Nanobody variants against a bacterial DUF2442 domain-containing protein

The target was a DUF2442 domain-containing protein from bacteria: MEKIHDVEYIRFSHDSCILKVDGQEYRFLLSEISKKLSNASEVERNHYRIMASGYGIHWPLLDEDLSIDGLLGIIHAPPVHLTKRVRYSQAA

The starting nanobody, numbered sequentially along its chain, was: QVQLQESGGGLVQAGGSLRLSCAASGFTDSIINVGWYRQAPGKEREFVAAIYWSGNTNYADSVKGRFTISRDNAKNTVYLQMNSLKPEDTAVYYCAARSSFSTSGRDYWGQGTQVTVSS

The two are predicted to dock like this:
């Protein structure tokens, strides 16, 4: 199975999360990316699995999933060395 | 059903300006990320600019300070304002978008609009 991303962890605080992917940390405001996660308890948030190849994260208790490419702002473009793939978060 | 339609391309003299539009139709939800890419003859497609759900933007170094991406959510349209155009900006410009944060979200591409910058 071809690995797309190396998803190391996701950690939650009150209204945000920190996601570490491909050696970098990204911060997201939960209300912007998932109302389900924004309104969820700590137990529900921490009950997740990283999908195979690292393409996403699934929360069984919430019936929610998030795309890593979607969160990082990556749109599949031709592989070119002249342009960097967009790999940063809303945490800026 | 779901479509991205670019418009606003054309022929312009160096130093001139053009505004490209990317109109999205057939989407049931707001598009989360939109980007512009370009491809010149004999070259690979390259990133130009993107606007994200947050309103944050990103630009290729070659266009920083000259190009501005913006979004009008009421019209479901993203714009690329291109100022101080140079002959090396000549390319087909493509709009691309992602439909959601979900893993079921998809990447969509427009058909492209030609921009030609003459000396």
């Amino acid at each position: 199975m071809e690995k797309i991303h190396d998803v190391e962890y996701i950690r939650f605080s009150h209204d945000s999360c920190i996601l570490k992917v491909d050696g970098q940390e990204y911060r997201f405001l939960l209300s912007e990316i998932s109302k389900k996660l924004s309104n969820a308890s700590e137990v529900e948030r921490n009950h997740y699995r990283i999908m195979a190849s690292g393409y996403g994260i699934h929360w069984p208790l919430l019936d929610e999933d998030l795309s890593i490419d979607g969160l990082l702002g990556i749109i599949h473009a031709p592989p070119v060395h002249l342009t960097k793939r967009v790999r940063y978060s809303q945490a800026a | 059903q779901v479509q991205l339609q670019e418009s606003g391309g054309g022929l312009v003299q160096a130093g001139g300006s053009l505004r490209l539009s990317c109109a999205a139709s057939g989407f049931t939800d707001s598009i989360i990320n939109v980007g512009w890419y370009r491809q010149a003859p004999g070259k690979e497609r390259e990133f130009v600019a993107a606007i994200y759900w947050s309103g944050n933007t990103n630009y290729a170094d070659s266009v920083k300070g000259r190009f501005t991406i913006s979004r009008d959510n009421a019209k479901n349209t993203v714009y690329l304002q291109m100022n101080s155009l140079k002959p090396e900006d000549t390319a087909v410009y493509y709009c691309a978008a992602r439909s959601s944060f979900s893993t079921s979200g998809r990447d969509y591409w427009g058909q492209g609009t030609q921009v030609t910058v003459s000396s």

All structures and changes in binding described here were computed, not measured.

The first variant, S54R in CDR2, ranked far lower than the starting design, which served as the baseline. The serine had only grazed target E32, and the arginine formed a salt bridge with it. However, the binder shifted and its I32 lost contact with target G70. The charge pair may not have repaid the cost of fitting in a much longer side chain.

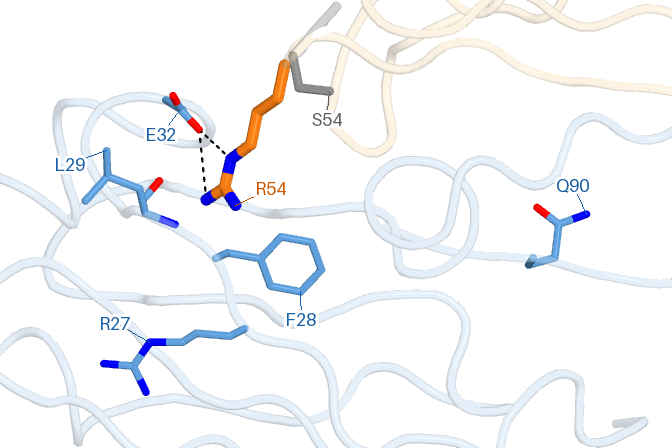
S54R near target F28, E32 and Q90, with the old side chain in gray, the new one in orange and target residues in blue. The close-ups each come from a single predicted structure, whose polar contacts are dashed; the text counts only contacts that most of the models share.

W53G in CDR2 with R98M in CDR3 was predicted to impair binding severely. W53 had rested against target F28, E32, I33, L71 and Q90 and hydrogen-bonded to E32, while R98 had bonded to target S67 and lain against G70. The variant could not be placed reliably. Losing either the large ring or arginine's hydrogen-bond donors could have been responsible.

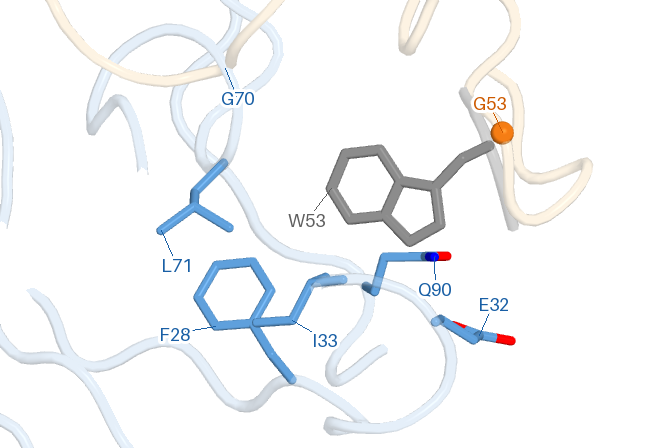
W53G laid onto the baseline pose, beside target F28, E32, I33 and L71.

With Y52I and W53G, both in CDR2, the modelled interaction got weaker. Y52 had touched target G73 and Y88, whereas isoleucine touched L72 and G73. Glycine kept only a trace of tryptophan's contacts, at target E32. The binder moved, and its new contacts, including a hydrogen bond from framework Y37 to the target I75 backbone, apparently did not compensate.

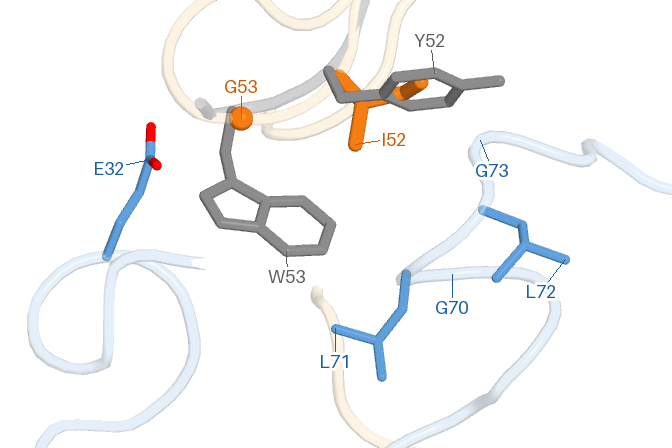
Y52I and W53G near target E32, L72 and G73, with the old binder laid onto the new pose.

T57G in CDR2 was expected to give a much weaker binder. Neither residue held a steady contact with the target, yet the pose changed, and binder W53 lost its contact with target F28 and its hydrogen bond to E32. The effect was presumably indirect, perhaps because flexible glycine loosened CDR2.

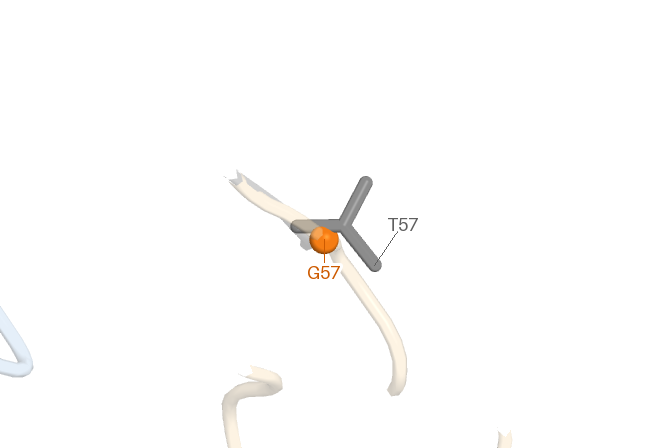
T57G, with no target residue close enough to be drawn.

Y52V in CDR2 with S102R in CDR3 ranked lower than the baseline. The short valine hardly reached target G73, where tyrosine had made good contact. Arginine traded serine's hydrogen bond to target D65 for a salt bridge with E64, and the binder shifted. The contributions of the two edits could not be separated.

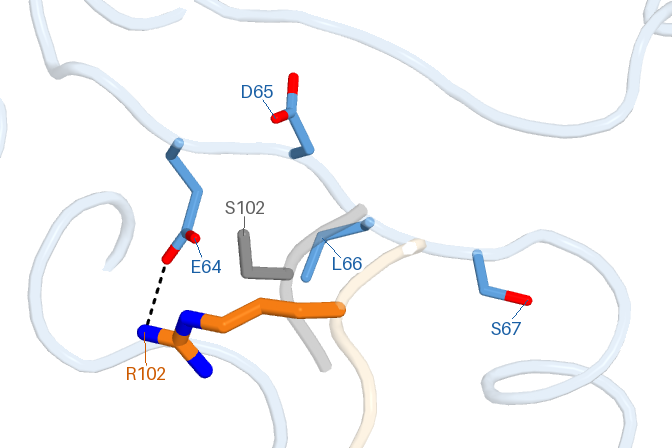
S102R beside target E64, D65 and S67.

Combining N33Y in CDR1 with S54T in CDR2 weakened the modelled interaction. Binder N33 had hydrogen-bonded to the backbone of target G70. Tyrosine lay against target G73 and I75 instead, while threonine made closer contact with target E32. In the altered pose, binder I32, Y52 and W53 all gave up contacts, suggesting that the added bulk displaced its neighbours.

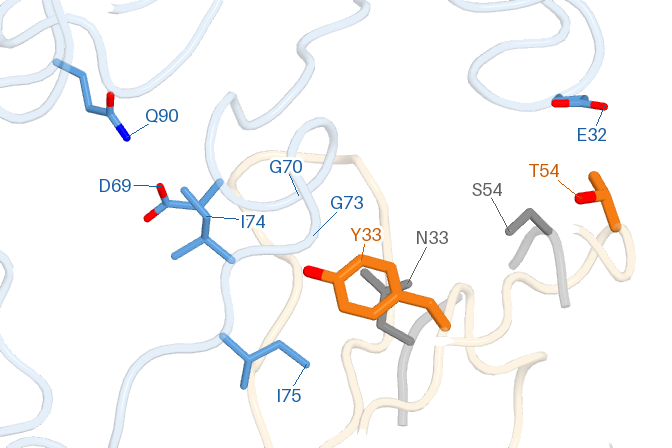
N33Y and S54T with target E32, G70, G73 and I75.

F101L in CDR3 was predicted to improve binding and became the baseline. Leucine kept phenylalanine's contacts with target I33 and L71 and its backbone hydrogen bond with target S67, and also reached G70. A smaller, branched side chain may fit these helical residues more comfortably. Elsewhere, binder W53 switched its hydrogen bond from target E32 to the L71 backbone, and binder I32 left target G70.

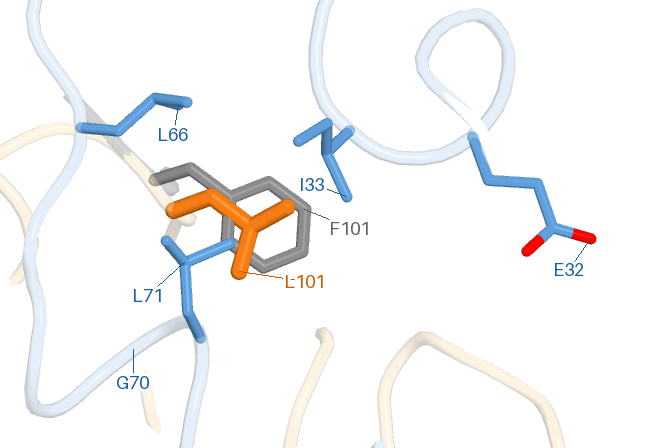
F101L among target I33, G70 and L71.

I32Y in CDR1 with D107L in CDR3 ranked far below this baseline. Binder position 32 had no steady contact before or after. D107 had lain against target I75 and hydrogen-bonded to the H76 backbone, but leucine, whose side chain cannot form such a bond, only brushed them. The binder moved, and its R98 and W109 also lost hydrogen bonds, hinting that D107 helped hold the pose.

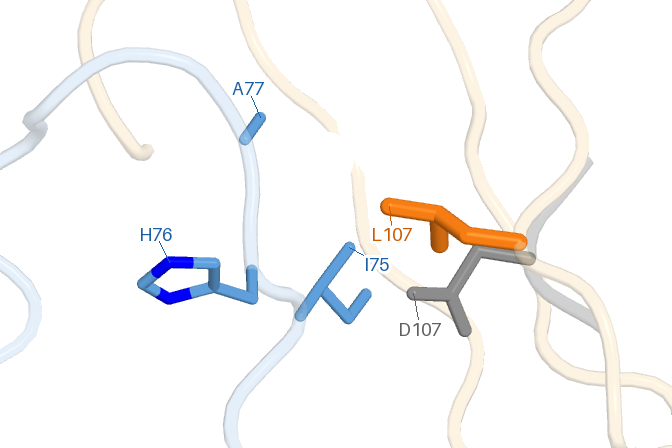
D107L near target I75, H76 and A77, with the old binder laid onto the new pose.

The CDR3 edits R98L and L101N were expected to make a far weaker binder. No dependable pose emerged, so the new contacts were unknown. Chemically, the pair removed the group that had bonded to target S67 and put a polar amide where leucine had met the hydrophobic target residues I33 and L71.

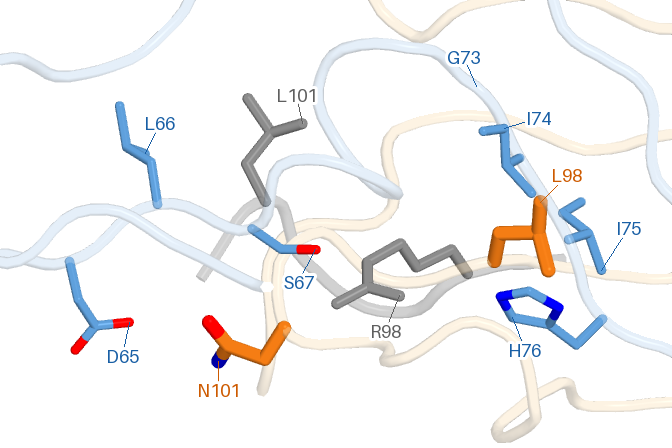
R98L and L101N laid onto the baseline pose, near target D65, S67 and I75.

L101M with T103F, also in CDR3, was predicted to impair binding greatly. T103 had nestled among target M51, Y55, D65 and S67, bonding to D65 through both its backbone and its side chain. The variant's placement was too uncertain to interpret. Phenylalanine's bulk and lack of a hydroxyl offered a plausible cause, although the methionine may have contributed.

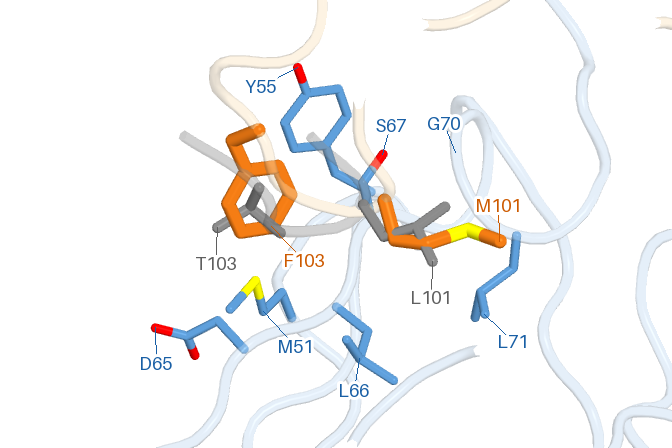
L101M and T103F with target M51, Y55, D65 and L71.

Y52T alone made the modelled interaction much weaker. Threonine scarcely reached target G73, and as the binder shifted, its W53 lost the bond to the target L71 backbone and its R98 lost contact with target G70. Glycine leaves the target backbone exposed, and a broad ring in CDR2 probably covers that surface better than a short side chain does.

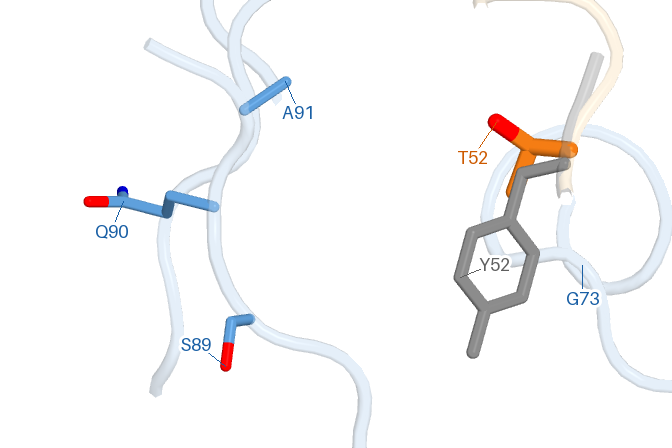
Y52T beside target G73 and Q90.

Y52L with D107L ranked far lower. The leucines preserved contact with target G73 and I75 respectively, but the hydrogen bond from position 107 to the target H76 backbone disappeared. As in the earlier variant containing D107L, the pose changed and binder R98 and W109 lost their bonds to target S67 and H76. Hydrophobic contact alone seemed a poor substitute.

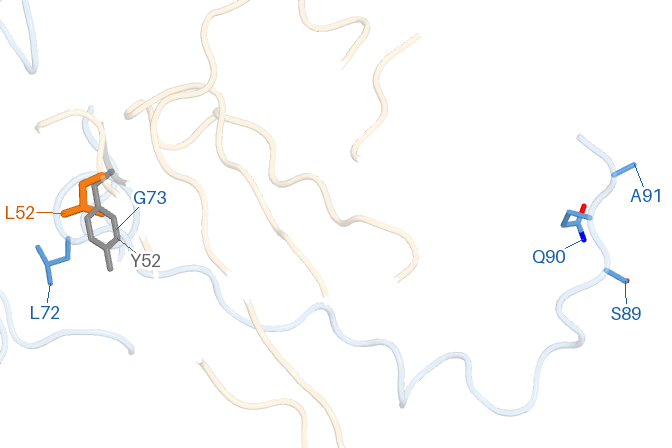
Y52L near target L72, G73 and Q90.

N56L in CDR2 was predicted to impair binding. Asparagine had lightly touched target Q90 and A91, near the end of the chain, and leucine made no lasting contact. So small a change at the interface did not explain the result.

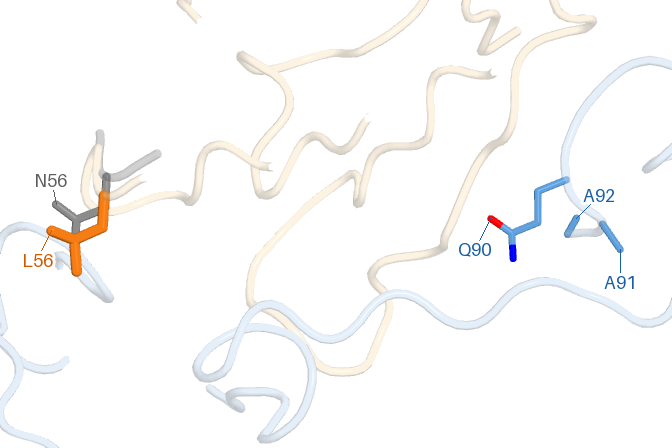
N56L with target Q90, A91 and A92.

Y52I together with the reversion L101F was expected to yield a weaker binder. Isoleucine still met target G73, and phenylalanine retained leucine's contacts. Binder R98 lost contact with target G70, while binder I32, N33 and Y37 gained contacts. These changes gave no clear explanation, though the outcome agreed with the earlier single edits at positions 52 and 101.

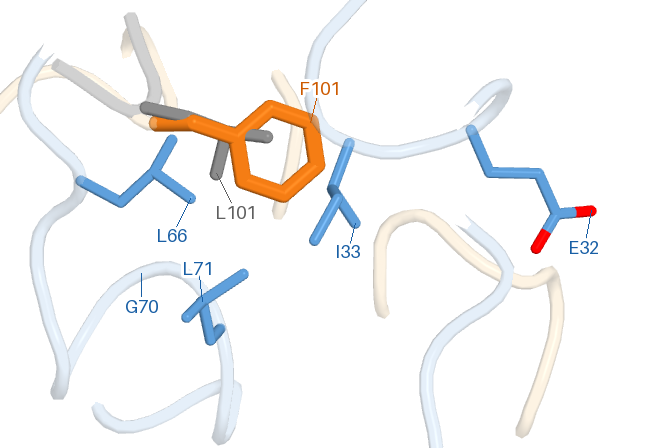
L101F beside target I33, G70 and L71.

W53F in CDR2 left the modelled interaction about as strong as before and was not carried forward. Phenylalanine sat against target F28, I33 and L71, giving up tryptophan's contact with target E32 and its hydrogen bond to the L71 backbone. That bond therefore appeared dispensable.

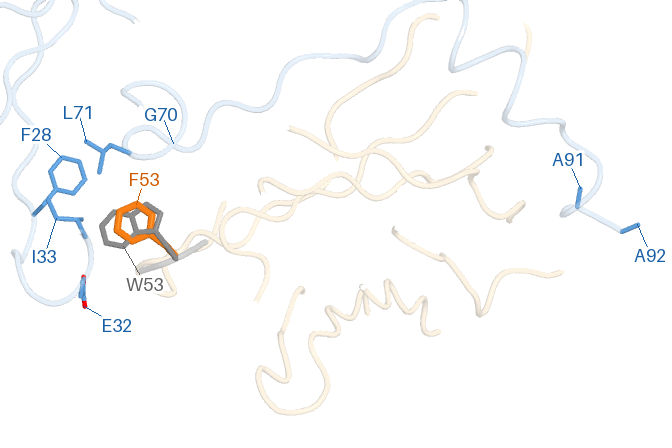
W53F among target F28, E32, I33 and L71.

W53N with D107E ranked about level with the baseline, which was retained. Asparagine replaced the ring's contacts with a hydrogen bond to the target E32 backbone. Glutamate kept the contact with target I75 and the bond to the H76 backbone, although it approached the like charge of target D69. Both edits may have been tolerated, or their effects may have cancelled.

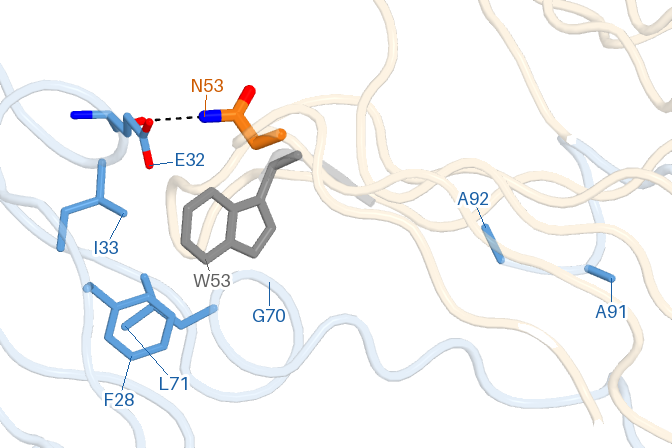
W53N near target F28, E32 and I33.

I32V in CDR1 with W53I in CDR2 ranked higher, and both edits joined F101L in the baseline. Binder position 32 remained without a steady contact, and I53 only skimmed target E32, giving up tryptophan's broader contacts. In the shifted pose, binder N33 gained contact with target G73, and binder A96 lost contact with target I75. The contacts did not account for the gain, and neither edit could be credited alone.

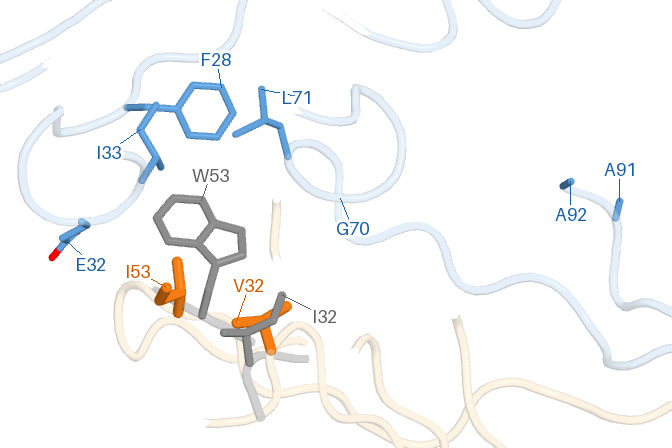
I32V and W53I with target F28, E32, I33 and L71.

The reversion L101F, made alone on this baseline, was predicted to impair binding sharply. Phenylalanine kept the contacts with target I33 and G70 and the backbone bond with S67, and added L71. The binder shifted, and its A96 and S102 also gained contacts. The added contacts did not explain the loss, but the ring may have forced a less favorable fit.

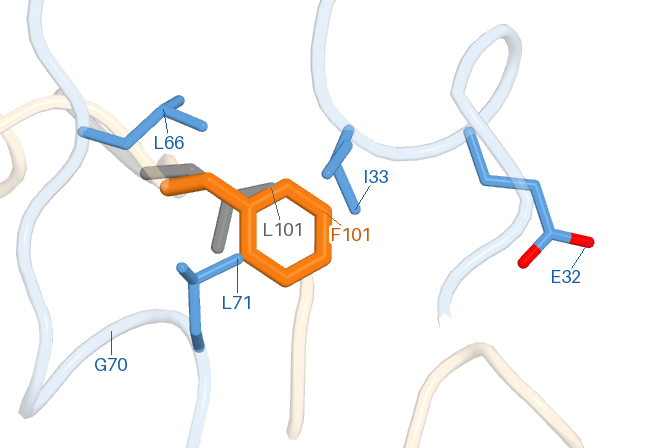
L101F among target I33, L66, G70 and L71.

With N33H in CDR1 and I53Y in CDR2, the modelled interaction got weaker. Histidine preserved asparagine's bond to the target G70 backbone and its contact with G73, while tyrosine settled against target E32 and I33. The pose moved, and binder A96 regained target I75. No lost contact pointed to either edit as the cause.

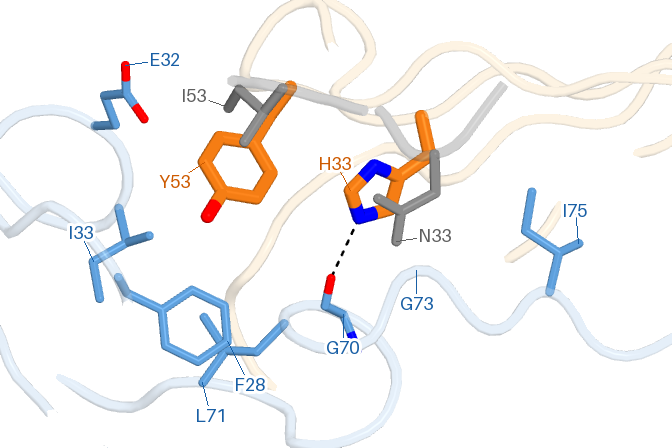
N33H and I53Y with target E32, I33, G70 and G73.

The best design overall carried I32V, W53I and F101L, ranked far higher than the start and had a confidently predicted interface: QVQLQESGGGLVQAGGSLRLSCAASGFTDSIVNVGWYRQAPGKEREFVAAIYISGNTNYADSVKGRFTISRDNAKNTVYLQMNSLKPEDTAVYYCAARSSLSTSGRDYWGQGTQVTVSS

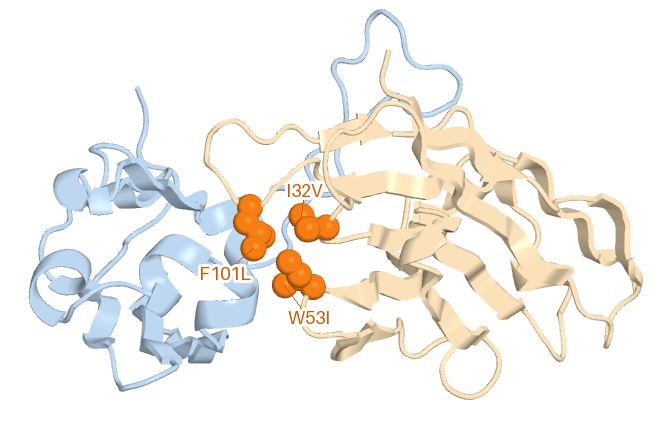
The final complex, with the target in pale blue, the binder in pale orange and the side chains changed by I32V, W53I and F101L as orange spheres.

The predictions favored a binder that held target residues D65 to P78 mainly through CDR3. The clearest preference was for leucine over phenylalanine at binder position 101, against target I33 and G70. The favored design also kept R98 bonded to target S67, the small hydroxyl-bearing T103 bonded to target D65, and an acidic residue at 107 bonded, like framework W109, to the target H76 backbone. Positions 98, 103 and 107 were only edited alongside others, so their individual roles remained inferences.

Outside CDR3, the predictions favored N33 as a hydrogen-bond partner for the target G70 backbone and the aromatic Y52 over target G73. Binder position 53 did not need a ring, and did best as isoleucine paired with V32. They disfavored glycine in place of binder W53 or T57, leucine at 56, smaller side chains at 52, and hydrophobic replacements for the hydrogen-bonding CDR3 side chains. Variants with new arginine salt bridges to target E32 or E64 also ranked lower, and extra contacts alone were a poor guide to predicted binding.